# Substitutions in a minibinder against a DUF7572 domain-containing protein

The surface this binder covers is a patch of strands and neighbouring loops, where aromatic side chains lie among charged groups and exposed backbone. It belongs to a DUF7572 domain-containing protein from unclassified Caudoviricetes. Every structure and effect described here is computed, and none has been confirmed by experiment.

Target sequence: MTIDIAPQARTKIATLVKRDLDGFRGEAHLYHVTDGVHEGYVVVSGVVAFDTGPETYIFPADEHGNVVSWGELAGSFKGDIDHERALRDAGFTISLGELRAA

Starting 65-residue minibinder: QNEKEVELQLKKLEKDVAAKKAKGEYEEAEKMFSRFFANYKLSPKQTKKFEKMYKKFLKDLEAAQ

Predicted complex (target, then binder):
């Protein structure tokens, strides 16, 4: 008999799809996201605003990297640019995915 | 190169802001302008369009107070 004591197999997974999306001021990356039941995409964007300093945003997106709403998601924060931290703060485990050759 | 995509995002911003204004959520609507401007590169023409949209919003905000 196998007993699940804590929820663990259905964690939220974020997988890098594309780095450095065009049209963004800073570093914007596209991630595929899933909780094991639902899936979708997010753009995680790191910028340095002139009057507020570094900030990291998570926006809901489509598979092409188009932002679908300018309401930021949980995990967005101010004070630093840290794409992976934003995703972890949003509850995602980050999958390495396929790395691009330099 | 993504000029068409930025124009579509300007239209999306306008729609998102209008929806928040209709609900009386002016503070959240203003944050959307800030997020858009902080995250997207804009040409001079697109910047003028953005500024026009923002100025109109500020007039609407003042009228609502």
């Amino acid at each position: 008999m196998t007993i699940d004591i804590a929820p663990q197999a259905r964690t939220k997974i974020a997988t890098l799809v594309k780095r450095d999306l065009d049209g963004f001021r800073g570093e914007a990356h596209l991630y595929h996201v899933t909780d094991g039941v639902h899936e979708g995409y997010v753009v995680v964007s790191g910028v340095v605003a002139f009057d507020t300093g570094p900030e990291t945003y998570i926006f809901p997106a489509d598979e092409h990297g188009n932002v679908v709403s300018w309401g930021e998601l949980a995990g967005s924060f101010k004070g630093d640019i840290d794409h992976e931290r934003a995703l972890r703060d949003a509850g995602f485990t980050i999958s390495l995915g396929e790395l691009r050759a330099a | 190169q993504n000029e068409k995509e930025v124009e579509l995002q300007l239209k999306k911003l306008e729609k998102d802001v209008a929806a928040k204004k209709a609900k009386g959520e002016y503070e959240e609507a203003e944050k959307m302008f800030s997020r858009f401007f902080a995250n997207y590169k804009l040409s001079p023409k697109q910047t003028k369009k953005f500024e026009k949209m923002y100025k109109k919003f500020l007039k609407d905000l003042e009228a609502a107070q």

The binder meets the target through helix 1, helix 2 and the following loop. Each variant is built on the current lead, the best design so far. Substituted residues are always the binder's, and their contact partners the target's.

## N2H and N39W

N2 in helix 1 rests against target D22. N39 in helix 2 pairs backbones with R25, hydrogen-bonds to S45 and touches Y57 and F59. In predicted binding, the advantage goes to the current lead. The variant has no reliable placement. Tryptophan may crowd the strands, but N2H could also contribute.

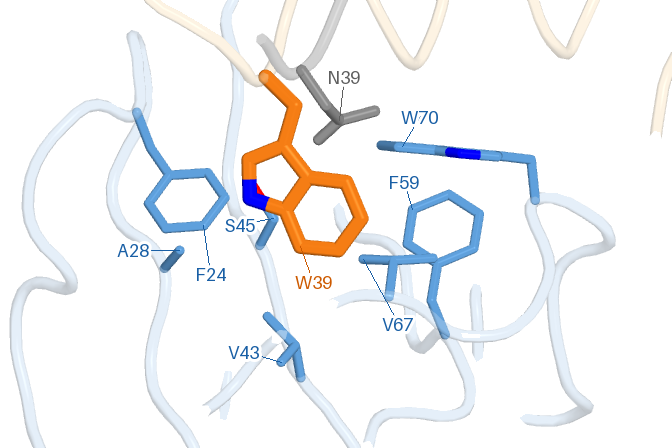
N39W near target F24, S45, F59 and W70, with the old side chain gray, the new one orange and target residues blue. In every panel, a dashed line is a polar contact in that particular model; the text goes by what most predictions agree on, which may be fewer bonds.

## F36W and N39I

F36 in helix 2 leans on target W70, while N39 bonds to R25 and S45. Predicted affinity decreases relative to the current lead. No dependable complex emerges, perhaps because isoleucine cannot hydrogen-bond through its side chain, or because position 36 lacks room.

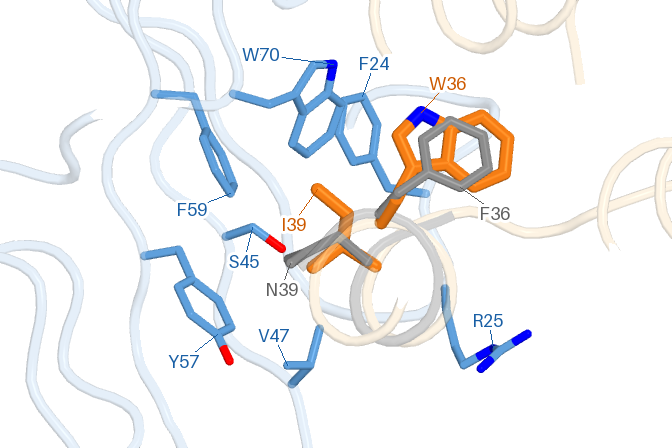
N39I and F36W with target S45, Y57, F59 and W70.

## K41F

Loop residue K41 pairs backbones with target G23 and lies against F24 and R25. The variant shows reduced binding in the prediction. Its docking is uncertain, so contacts offer no explanation, though a rigid ring may fit poorly here.

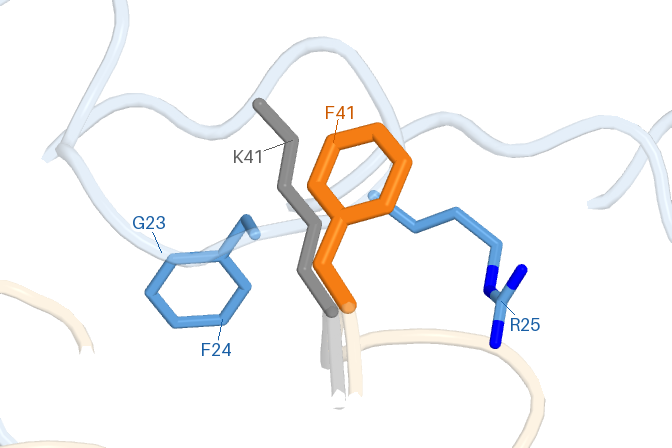
K41F beside target G23, F24 and R25.

## N39H

N39, bonded to target R25 and S45, now changes alone. What follows is enhanced predicted binding, and this variant becomes the current lead. Histidine keeps the old contacts, adds a hydrogen bond to target E55 and presses against S45 and V47. Its compact, polar ring probably suits a site that offers both packing and hydrogen bonding.

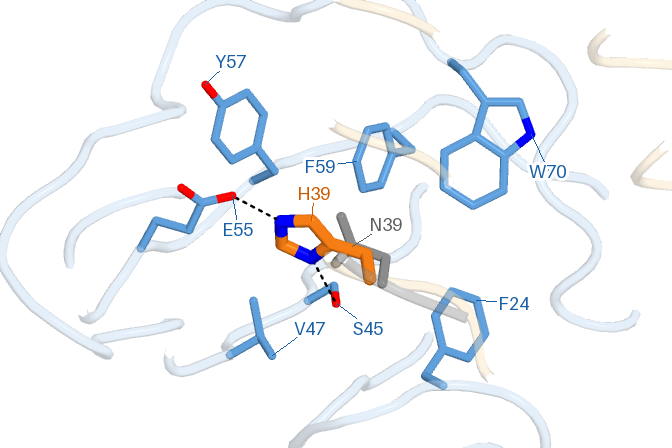
N39H among target S45, V47, E55, Y57 and F59.

## Q9L, F37Y, K41L and L42F

Q9 in helix 1 hydrogen-bonds to target V67 and W70, and the backbone of F37 in helix 2 bonds to R25. In the loop, K41 lies along G23 to R25, while L42 grazes R25. Predicted binding favors the current lead by a wide margin. The variant cannot be placed with confidence. Losing the Q9 bonds is one possible cause among several.

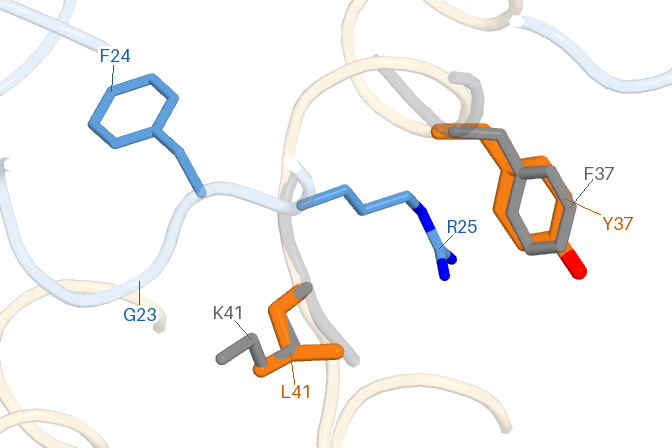
K41L and F37Y near target G23, F24 and R25.

## H39Q and K41E

H39 bonds to target S45 and E55, and K41 to the G23 backbone. Computed affinity falls below the current lead's. The bound arrangement is unresolved. Either losing the ring or adding negative charge near the target loop carrying D22 might be responsible.

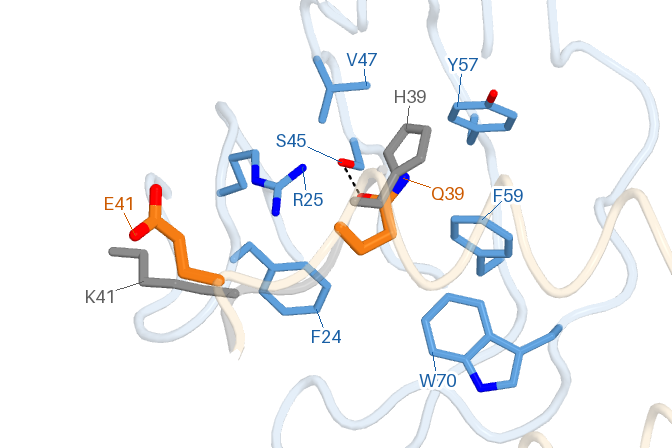
H39Q and K41E with target F24, R25, S45 and Y57.

## E5Q, Q9M, R35N and Y40L

E5 in helix 1 has no steady partner, and Q9 bonds to target V67 and W70. R35 in helix 2 spans Y57, F59, G71 and E72 and bonds to the W70 backbone. Loop residue Y40 covers G23, F24 and W70. The variant shows greatly improved predicted binding and becomes the current lead.

Q5 now meets target N66, M9 rests on N66 and V67, and L40 retains F24 and W70. N35 keeps the backbone bond and adds a bond to E72, which also gains a salt bridge from binder K31. Shorter side chains may let the helices settle better, and removing arginine may free E72 for lysine, but the credit belongs to the set.

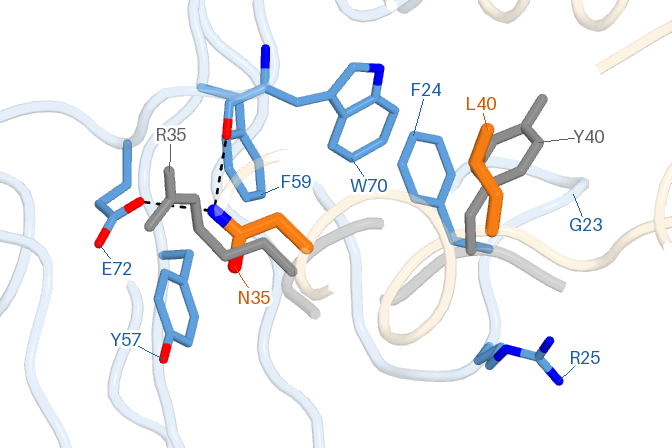
R35N and Y40L among target F24, F59, W70 and E72.

## D16S and F37W

D16 in helix 1 only brushes target V68 and S69 at this stage, and F37 bonds through its backbone to R25. The substitutions have essentially no net effect on predicted binding and are not kept. S16 brushes V68, and W37 retains the bond, plausibly because it needs no particular side chain.

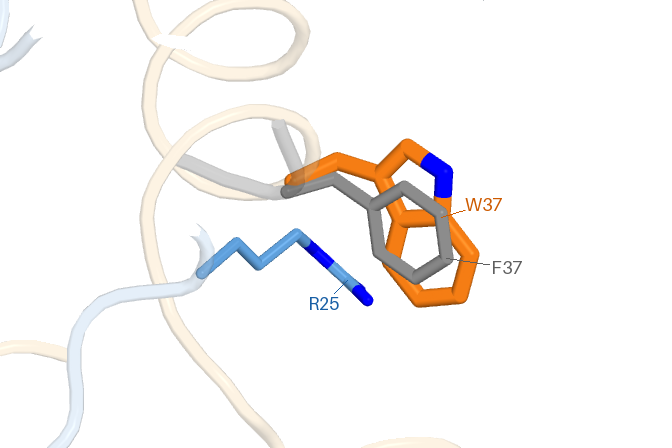
F37W beside target R25.

## F36W

F36 sits against target W70. In modelled binding, the current lead has a large advantage. W36 still touches W70, but binder N35 and H39 stop packing against it. The larger ring may disturb how helix 2 sits.

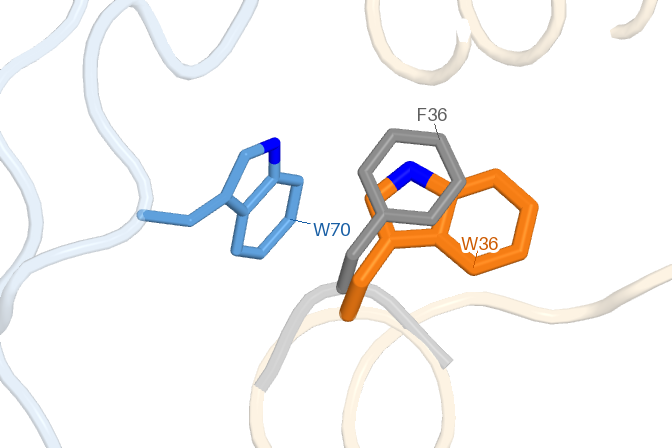
F36W beside target W70.

## K41L

K41 pairs backbones with target G23 and contacts G23 through R25. Predicted affinity roughly matches that of the current lead, which stays. Leucine reproduces these contacts, suggesting that lysine's charge is dispensable here.

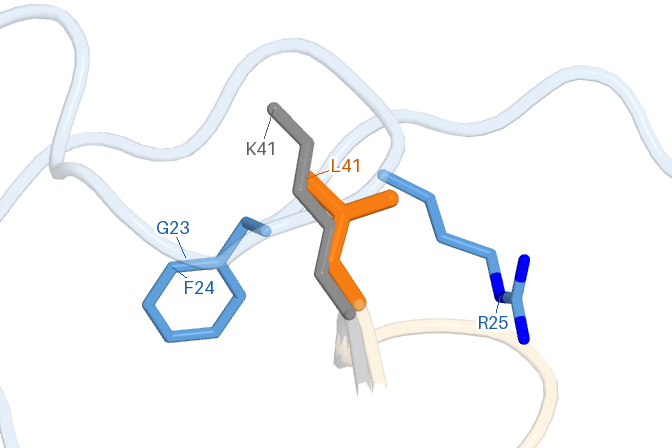
K41L alongside target G23, F24 and R25.

## F36A

Again the starting point is F36 against target W70. The variant shows improved computed binding and becomes the current lead. Alanine still reaches W70, while binder Q5 and L8 gain contacts with target N66, and binder V6 with G23.

A small side chain probably permits a closer fit. Binder N35 and H39 lose their W70 packing here too, so that loss alone cannot explain the F36W result.

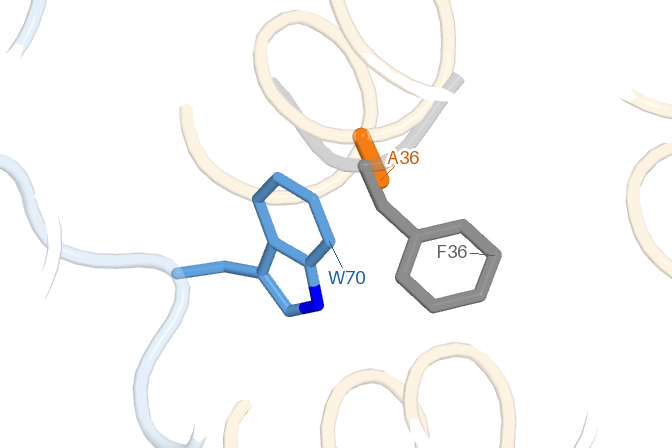
F36A beside target W70.

## D16S and A38E

D16 now hydrogen-bonds to the target W70 backbone, and the backbone of A38 in helix 2 bonds to R25. The predicted consequence is impaired binding. S16 loses its bond, E38 approaches the similarly charged target E55, and binder H39 loses hold of E55. Repulsion is a plausible cause, although D16S now removes a bond that was absent when it was last tried.

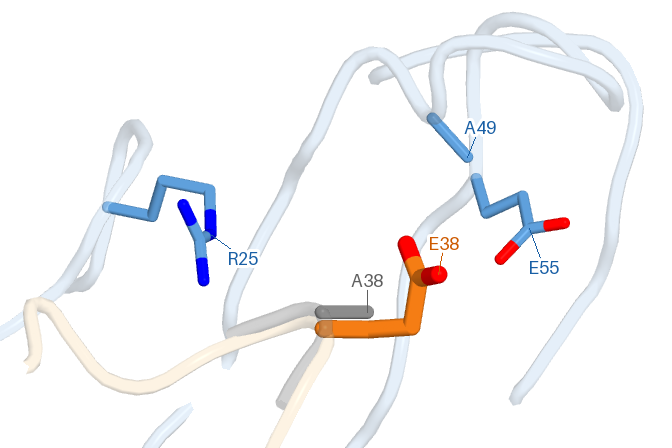
A38E near target R25, A49 and E55.

## N35R, A36F, H39N and L40Y

These substitutions restore starting residues. N35 bonds to target W70 and E72, H39 to S45 and E55, and both A36 and L40 touch W70. The predicted advantage lies heavily with the current lead. No trustworthy placement remains, suggesting that Q5 and M9 cannot sustain the earlier gains by themselves.

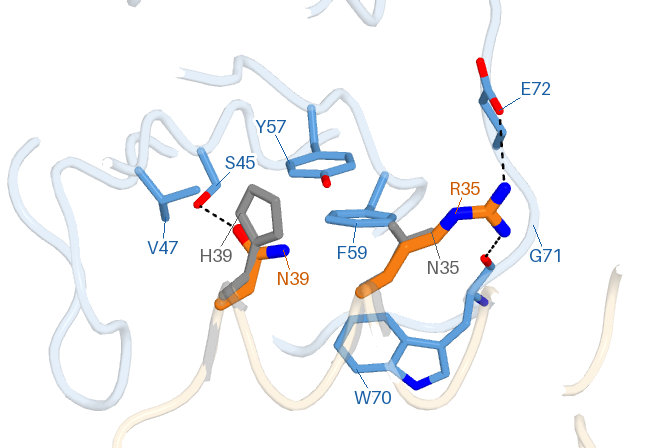
H39N and N35R with target S45, Y57, W70 and E72.

## M32Y

M32 in helix 2 contacts target W70. Expected affinity is about level with the current lead's, so methionine stays. Tyrosine reaches both W70 and G71, while binder L8 leaves target N66. The position appears to tolerate either large side chain.

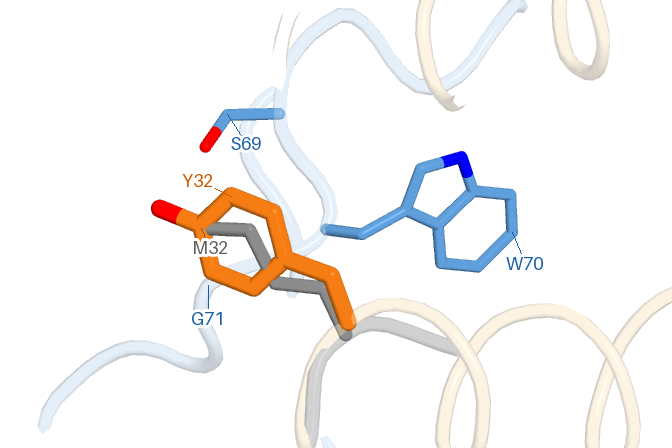
M32Y near target S69, W70 and G71.

## M9V, N35Q, H39Q and K41S

M9 nestles among target F24, N66, V67 and W70. N35 bonds to W70 and E72, H39 to S45 and E55, and K41 to G23. The variant shows sharply reduced predicted binding.

V9 no longer reaches F24 or V67, Q35 loses its hydrogen bonds, and Q39 gives up V47, E55 and Y57. S41 preserves its contacts, so the damage probably lies among the other substitutions, where reach and shape change despite broadly similar polarity.

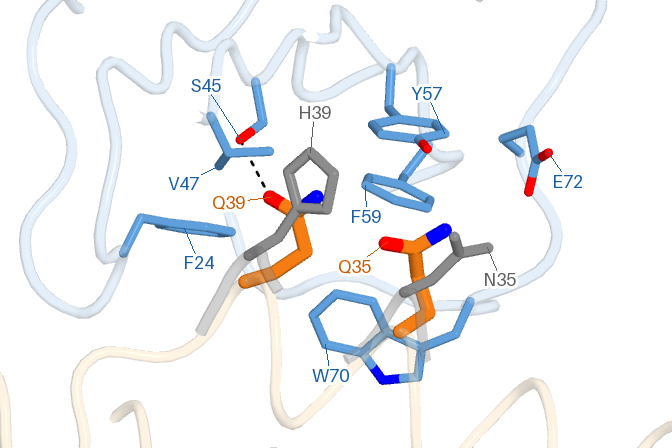
H39Q and N35Q among target V47, Y57, W70 and E72.

## Q1S and N2L

At the binder's N-terminus, Q1 has no steady partner and N2 skims target D22. The result is enhanced predicted binding, and both substitutions are kept. S1 remains free, L2 settles against D22, and binder K31 gains a hydrogen bond to target Y57. Leucine's packing may help, but other contacts disappear and neither substitution is tested alone.

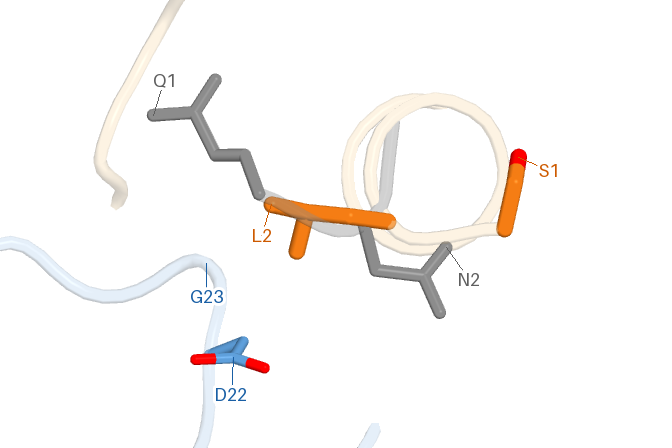
N2L and Q1S near target D22 and G23.

## The resulting design

The best design carries Q1S, N2L, E5Q, Q9M, R35N, F36A, N39H and Y40L. Its interface is modelled with confidence, and its predicted binding is far better than the starting design's.

Final sequence: SLEKQVELMLKKLEKDVAAKKAKGEYEEAEKMFSNAFAHLKLSPKQTKKFEKMYKKFLKDLEAAQ

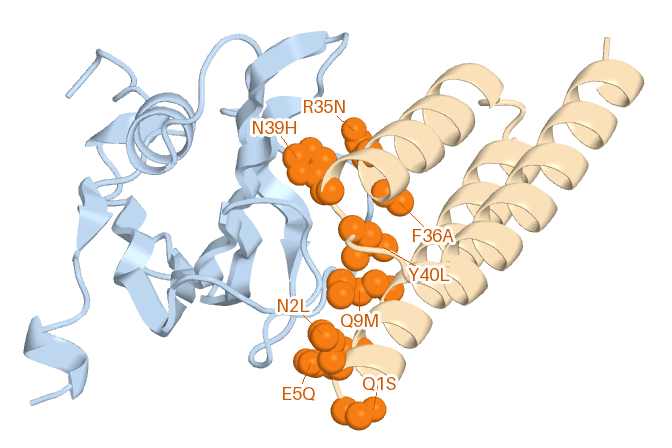
The final complex, with the target pale blue, the binder pale orange and side chains that differ from the start as orange spheres.

## What this target wants

The predictions favor a mostly nonpolar cradle for target W70, formed by binder M9, L13, M32, A36 and L40, with D16 and N35 bonding to its backbone. Single substitutions give the clearest preferences: a small side chain at binder position 36, and histidine at 39 to reach target S45 and E55.

Grouped substitutions support leucine at binder positions 2 and 40, glutamine at 5, methionine at 9 and asparagine at 35, which shares target E72 with binder K31. Binder positions 37, 39, 40 and 41 hold target G23 and R25 through backbone bonds, and 41 accepts lysine or leucine.

The predictions disfavor tryptophan at 36 and, in the starting design, phenylalanine at 41. With less certainty, they also argue against replacing binder H39 or placing an acidic side chain at 38, near target E55.